# A minibinder for the gamma subunit of dissimilatory sulfite reductase

This site on the gamma subunit of a bacterial dissimilatory sulfite reductase poses a problem of mixed chemistry. Aromatic and aliphatic side chains lie among charged groups and loop backbone, so a partner must cover nonpolar surface while compensating any polar atoms it takes from water. The starting binder has 67 residues in three helices.

Target sequence: MAVIEYEGATIELDDDGYLADMNTWNDTVANALAEREGLSPLTYDQLDILMFMRQFYQKHSFFPIVHAVCKNVRQPGDCVSDEFMDPVTAWKIAGLPKPDDEVIAYLKR

Starting binder: SEEEREERLEKPLIELISKMHEEGKDDKLGKEAVLEAQAEYNKTGNAAEALEFAKKKEEEYLKAKAQ

This is the structural model for those sequences.
Amino acid sequence: MAVIEYEGATIELDDDGYLADMNTWNDTVANALAEREGLSPLTYDQLDILMFMRQFYQKHSFFPIVHAVCKNVRQPGDCVSDEFMDPVTAWKIAGLPKPDDEVIAYLKR
Amino acid sequence: SEEEREERLEKPLIELISKMHEEGKDDKLGKEAVLEAQAEYNKTGNAAEALEFAKKKEEEYLKAKAQ
């Protein structure tokens, strides 16, 4: 478990670098997580993607369907890869719980 | 319109994939079925075709699980 400071916020991460409590997520936390991945500052398009990914997970309890994410935010069908390099990076910046290893391996393919 | 029909079919597709997730979240085959169904929709962007694909994957999983 690690604690980082970003713009006056104290942010707790698990041992794998994922946000420890998804309910503490906000724009400041998102930018802190993005900075760790080399993607700060986040654009509005990136924030839209992250917010929908969170809404999807909160409703359905599984990894977001990328096509549905991009369609909902009115971006191209490959928007997650374009904006975040890969879906796992986007998921991590969205402050969601670490996915199963099988899911991570599939998404990085 | 065709776009409106596609949007109406996306909801049942997501609901089926959610059902498949609950059915197989503790099983490697079940996790794979969910990921394959998602991948088909990501690939084609066609909710009707993806829904039929997902139904087939769920049937295959349930048969394999029953053996």

All interfaces here are predicted, and each change in binding is a computational model's estimate rather than a measurement. Every trial mutates the incumbent, the best binder so far, and is compared with it.

1. The mutations are G to K at position 45, a loop residue grazing target H67, and E to R at position 58, which has no lasting contact. Predicted affinity is higher, and the variant becomes the incumbent. K45 now lies against target H67. The added surface may help, although neither mutation is tested alone.

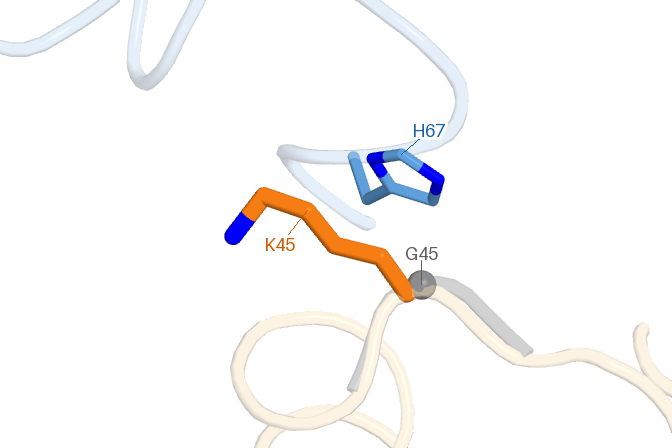
G to K at position 45, with the old residue gray, the new orange and target H67 blue. These views use one predicted model apiece and draw its polar contacts as dashes; some don't hold up in repeat predictions, and the text doesn't count them.

2. This trial makes I to L at position 14, L to W at 35, A to L at 39 and K to H at 45. On the target, the old residues respectively meet F56 and H60; V103 and Y106; Y106, faintly; and H67. Predicted affinity is far lower, and the incumbent stands. No reliable pose emerges, so crowding near target Y106 is only a conjecture.

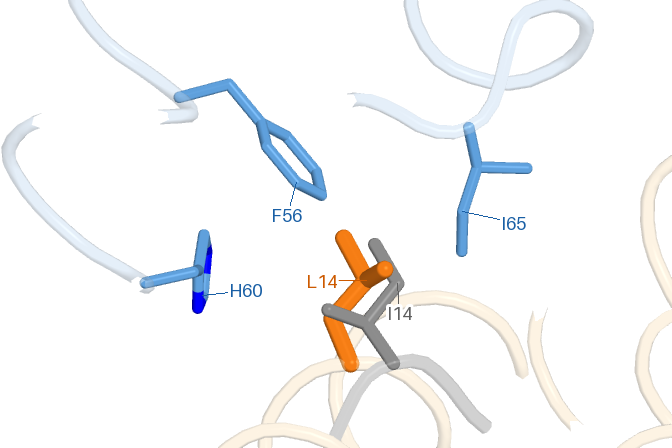
I to L at position 14, beside target F56, H60 and I65.

3. I to F at position 14 and L to A at 35 revisit two of those contacts. They accompany E to Y at 36, which brushes target Y106, and Y to M at 41, which contacts target I65 and H67 and hydrogen-bonds to K71. The variant is dropped for far lower predicted affinity. Its placement is uncertain, leaving the cause unresolved.

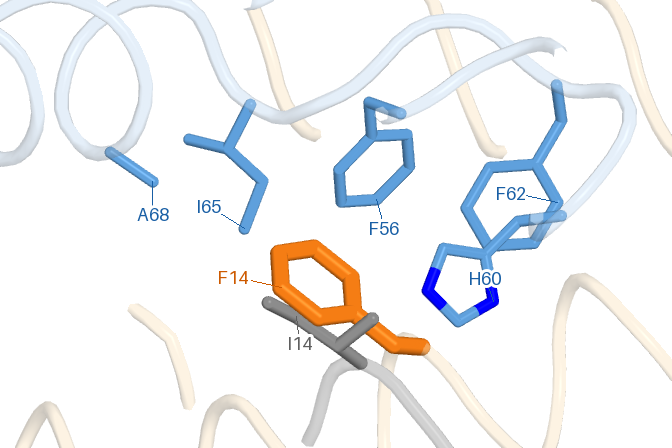
I to F at position 14, near target F56, H60 and F62.

4. S to W at position 18 enlarges a residue resting on target F62, while K to R at 31 alters the salt-bridge partner of target D100 and E102. Predicted affinity is much lower, and neither is kept. Tryptophan may be too bulky here, but there is no dependable structure to confirm it.

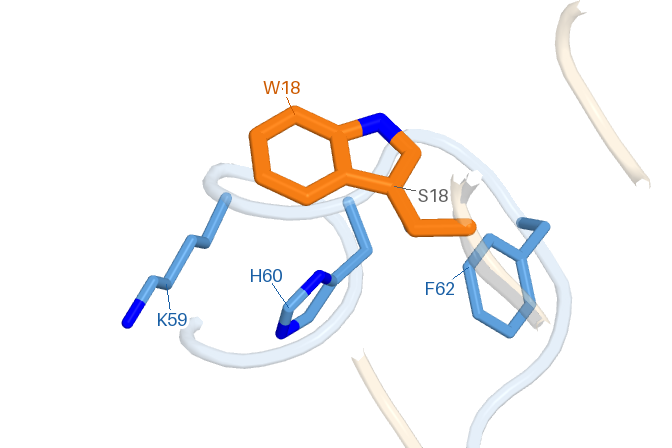
S to W at position 18, near target K59, H60 and F62.

5. L to M at position 35 replaces the leucine against target V103 and Y106. Q to Y at 38 replaces a glutamine that touches target F62 and I65 and hydrogen-bonds to the F63 backbone. Predicted affinity is lower, so the incumbent remains. M35 retains only target Y106, while Y38 meets target F63, P64, I65 and L107 and bonds to the P64 backbone instead. Binder H21 also loses its bond to the target S61 backbone. The new packing apparently does not repay these losses.

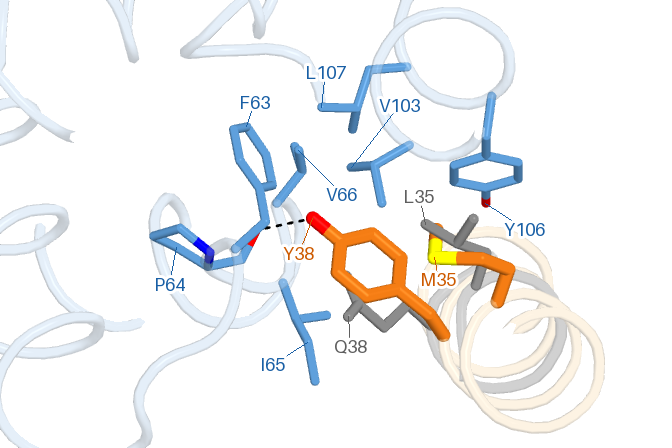
Q to Y at position 38 and L to M at 35, near target F63, P64 and Y106.

6. K to G at position 45 removes the side chain against target H67. L to K at 29, E to I at 32 and K to A at 63 affect residues without stable contacts. Predicted affinity is essentially unchanged, and the incumbent stays. G45 only skims target H67 and I32 brushes target Y106, while binder K28 and K31 gain packing with target E102 and D100 respectively. Gains and losses may cancel.

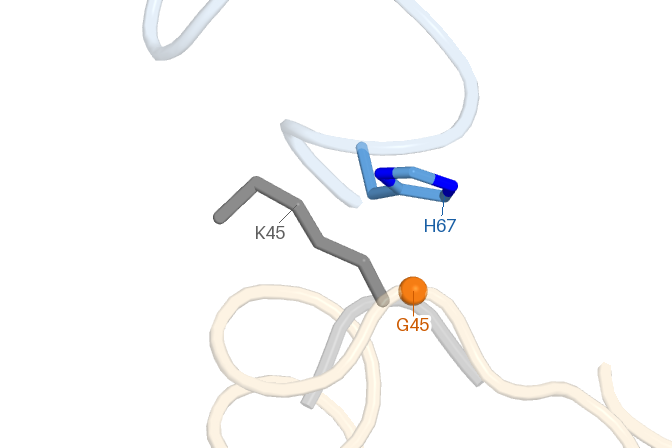
K to G at position 45, beside target H67.

7. H to N at position 21 replaces a histidine that contacts target F62 and bonds to the S61 backbone. It comes with K to H at 45, against target H67, and two mutations at noncontacting sites, R to E at 5 and A to G at 47. Far lower predicted affinity rules the set out. Without a trustworthy pose, no single mutation can be blamed.

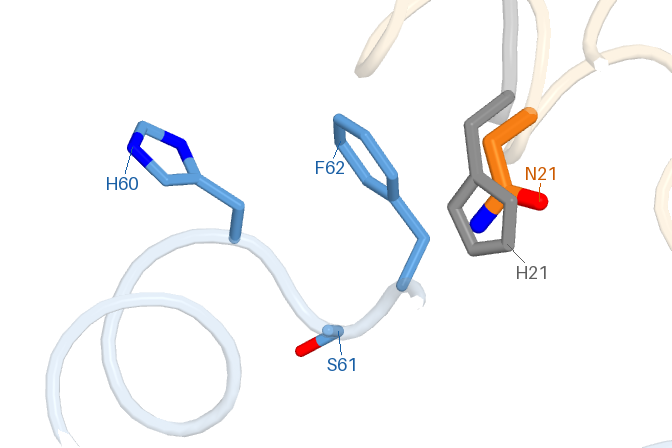
H to N at position 21, near target H60, S61 and F62.

8. Q to K at position 38 changes the partner of target F62, F63 and I65. D to K at 26, E to I at 32 and K to R at 56 alter residues lacking persistent contacts. Predicted affinity is higher, and all four are carried forward. K38 preserves the packing and the bond to the target F63 backbone, as suits a hydrocarbon chain tipped with a donor. The contacts do not explain the gain.

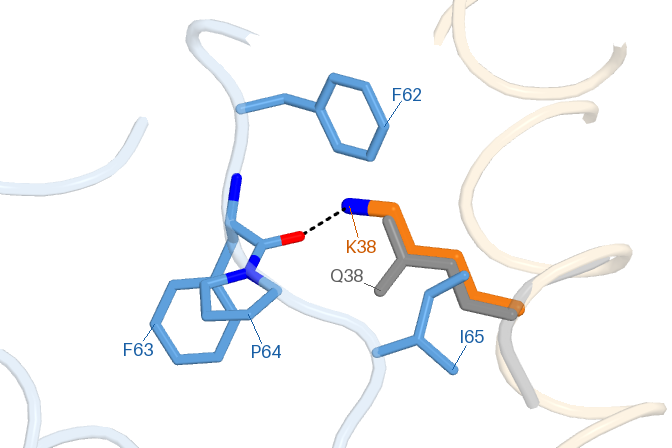
Q to K at position 38, along target F62 to I65.

9. I to V at position 17 and H to Y at 21 alter two neighbors of target F62. K to T at 38 shortens the donor to target F63, and K to L at 45 changes the contact with target H67. Predicted affinity is far lower, and the incumbent holds. V17, Y21 and L45 keep their partners, and new hydrogen bonds reach target S61 and H60. However, T38 retains only target I65, and binder S18 leaves target F62. Threonine is plausibly too short to reach the backbone.

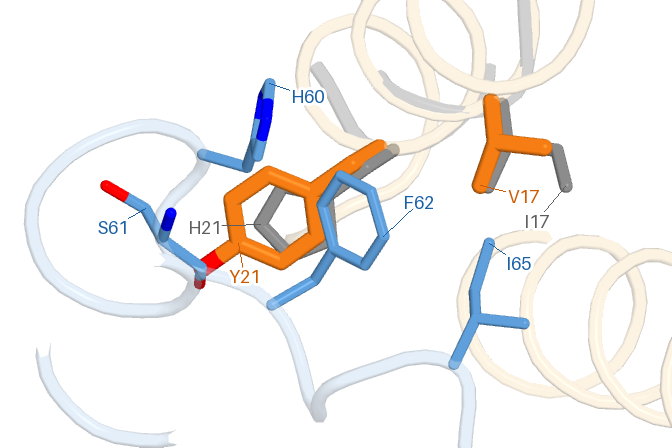
H to Y at position 21 and I to V at 17, near target S61 and F62.

10. The mutations are E to D at position 6, L to A at 35, A to I at 39 and Y to R at 41. Binder E6 grazes target K71, L35 and A39 cover the target V103 and Y106 patch, and Y41 engages target I65, H67 and K71. With much lower predicted affinity, the variant is discarded. Its pose is unresolved; lost leucine packing or repulsion between arginine and target K71 could contribute.

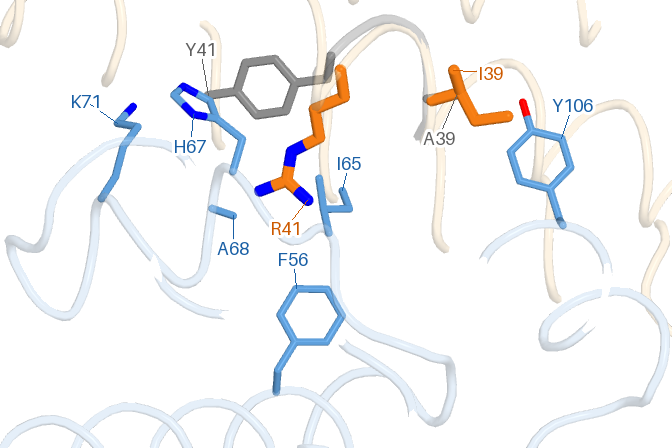
Y to R at position 41 and A to I at 39, overlaid on the incumbent's pose near target H67, K71 and Y106.

11. S to G at position 18 and A to G at 39 remove side chains touching target F62 and Y106 respectively. P to A at 12 and K to R at 43 involve noncontacting residues. Predicted affinity is far higher, giving a new incumbent. The glycines make little or no contact, but binder I14 gains target F62 and binder I32 gains target Y106. Binder Y41 loses target I65 and its bond to K71. Smaller residues may let the helices settle differently, and removing proline may steady the first helix, but these effects cannot be separated.

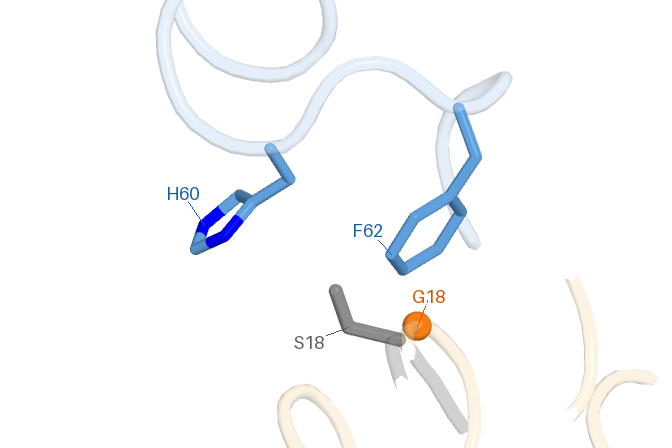
S to G at position 18, beside target H60 and F62.

12. G to N at position 18, I to M at 32 and K to R at 45 alter residues beside target F62, Y106 and H67 respectively. N to L at 42 replaces an amide bonded to the backbone of target V66 and H67. Predicted affinity is far lower, and none is retained. No convincing pose forms, perhaps partly because a leucine side chain cannot hydrogen-bond.

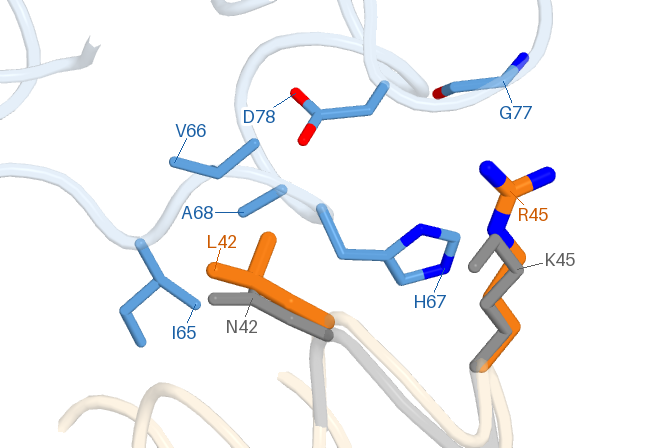
N to L at position 42 and K to R at 45, overlaid on the incumbent's pose near target V66 and H67.

13. This trial combines K to H at position 31, I to F at 32, Y to S at 41 and N to V at 42. The old residues respectively engage the target's acidic pair, Y106, H67, and the V66 and H67 backbone. The incumbent survives, as predicted affinity is much lower. The variant cannot be placed reliably, though weakened salt bridges and lost hydrogen bonds are plausible causes.

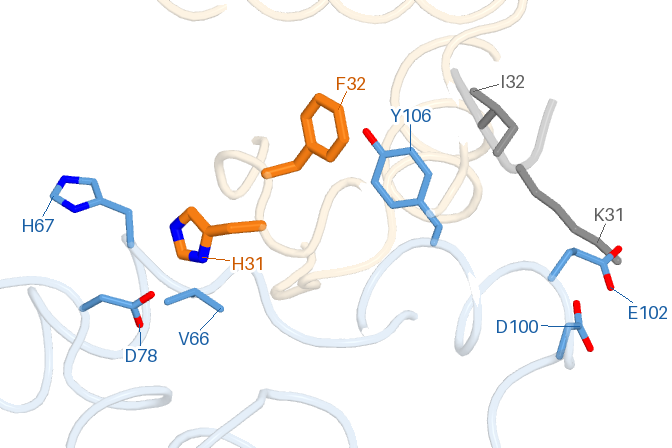
K to H at position 31 and I to F at 32, overlaid on the incumbent's pose near target D100, E102 and Y106.

14. G to S at position 18, which skims target F62, joins three mutations at noncontacting sites: R to K at 5, L to Y at 9 and R to K at 43. Predicted affinity is lower, and the set is dropped. S18 again rests on target F62, and binder Y41 recovers its bond to target K71. These added contacts do not explain the decline, which fits, without proving, a preference for G18 or R43.

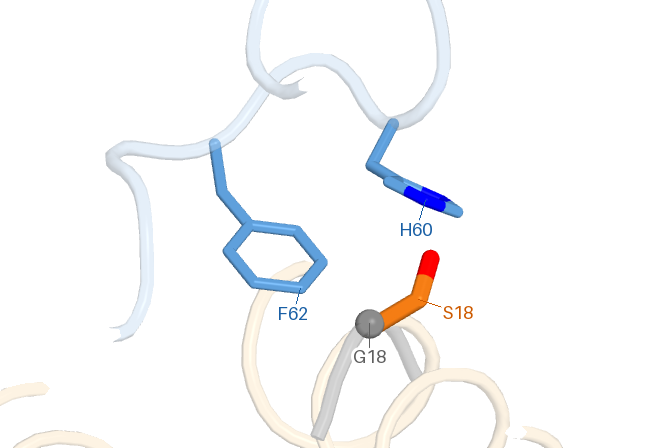
G to S at position 18, beside target H60 and F62.

15. K to M at position 38 replaces the donor to target F63. S to G at 1, K to E at 19 and K to N at 26 change residues with no lasting contact. Lower predicted affinity leaves the incumbent in place. M38 still covers target F62 and I65 but lacks the backbone bond, a likely contributor. Binder I14 also loses target F62, while binder Y41 regains target I65.

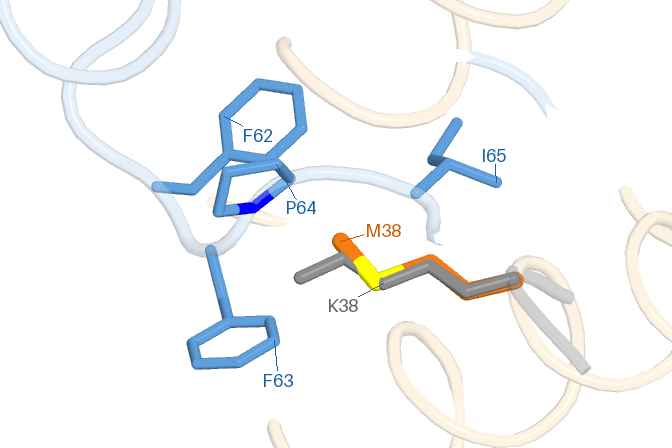
K to M at position 38, along target F62 to I65.

16. Y to I at position 41 and K to L at 45 exchange both side chains lying against target H67. Predicted affinity is far lower, and the pair is rejected. The pose is uncertain, but branched hydrocarbons may suit that polar ring poorly.

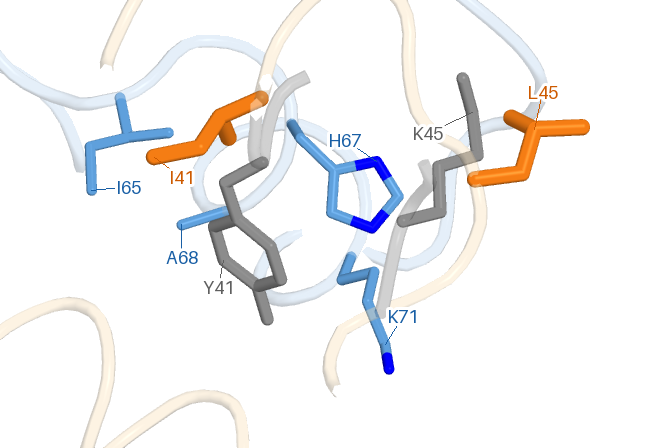
Y to I at position 41 and K to L at 45, near target H67 and K71.

17. E to D at position 36 shortens a residue brushing target Y106, and K to Y at 45 replaces the lysine against target H67. Much lower predicted affinity keeps the incumbent unchanged. No reliable structure shows why, though tyrosine may fit poorly and aspartate generally destabilizes helices.

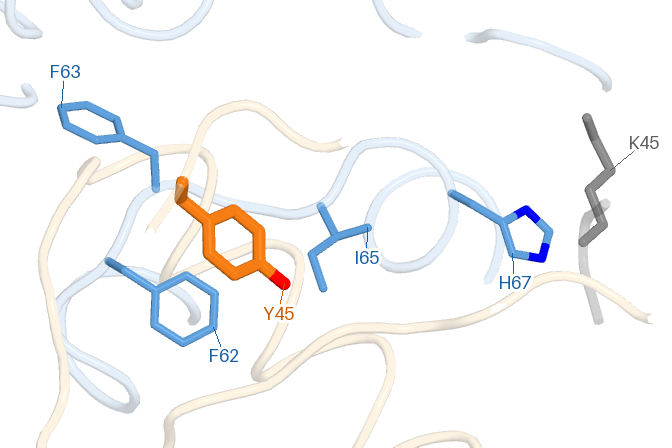
K to Y at position 45, overlaid on the incumbent's pose near target I65 and H67.

18. H to I at position 21 changes a contact with target F62, and K to R at 31 changes the bridge to target D100 and E102. Predicted affinity is far lower, and neither is adopted. I21 still meets target F62, but R31 pairs only with target E102, and binder I32 loses target Y106. Arginine may match the acidic pair less well despite its equal charge, although it is never tested alone.

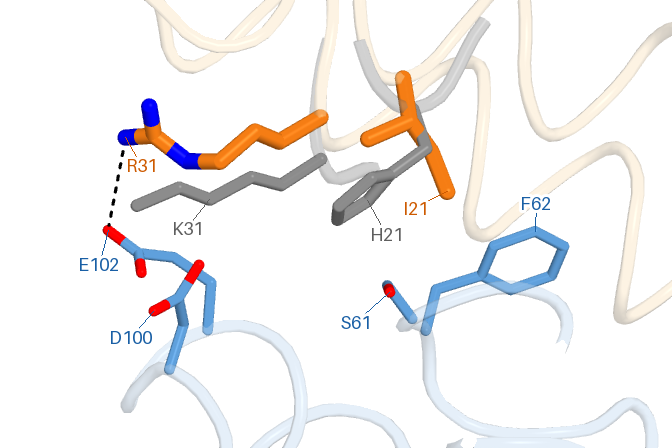
K to R at position 31 and H to I at 21, near target F62, D100 and E102.

The best design comes from trial 11 and also carries the mutations of trials 1 and 8. Its predicted affinity is far higher than the starting binder's, and its interface is modelled with confidence.

Final binder: SEEEREERLEKALIELIGKMHEEGKKDKLGKIAVLEAKGEYNRTKNAAEALEFAKRKREEYLKAKAQ

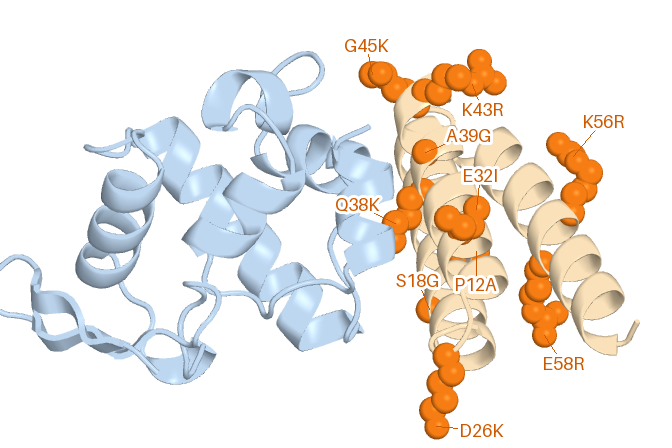
The final complex, with the target pale blue, the binder pale orange and side chains that differ from the start as orange spheres.

The predictions favor aliphatic cover for two target patches. Binder I14 and I17, assisted by H21, cover the target's F56, H60 and F62 patch, while binder I32 and L35 cover its V103, Y106 and L107 patch. Glycines at binder positions 18 and 39 accompany the largest predicted gain, whereas variants with bulky residues there fare poorly.

They also favor well-placed polar groups. The binder's position 38 suits a long donor, lysine or glutamine, for the target F63 backbone, and N42 supplies an amide for the target V66 and H67 backbone. Binder K31 bridges target D100 and E102, binder E10 pairs with target K71, and binder Y41 and K45 lie against target H67. The computed results argue against removing those backbone bonds, replacing L35 or Y41, or assuming that arginine can stand in for K31. Because every trial combines mutations, each single-position preference remains an inference.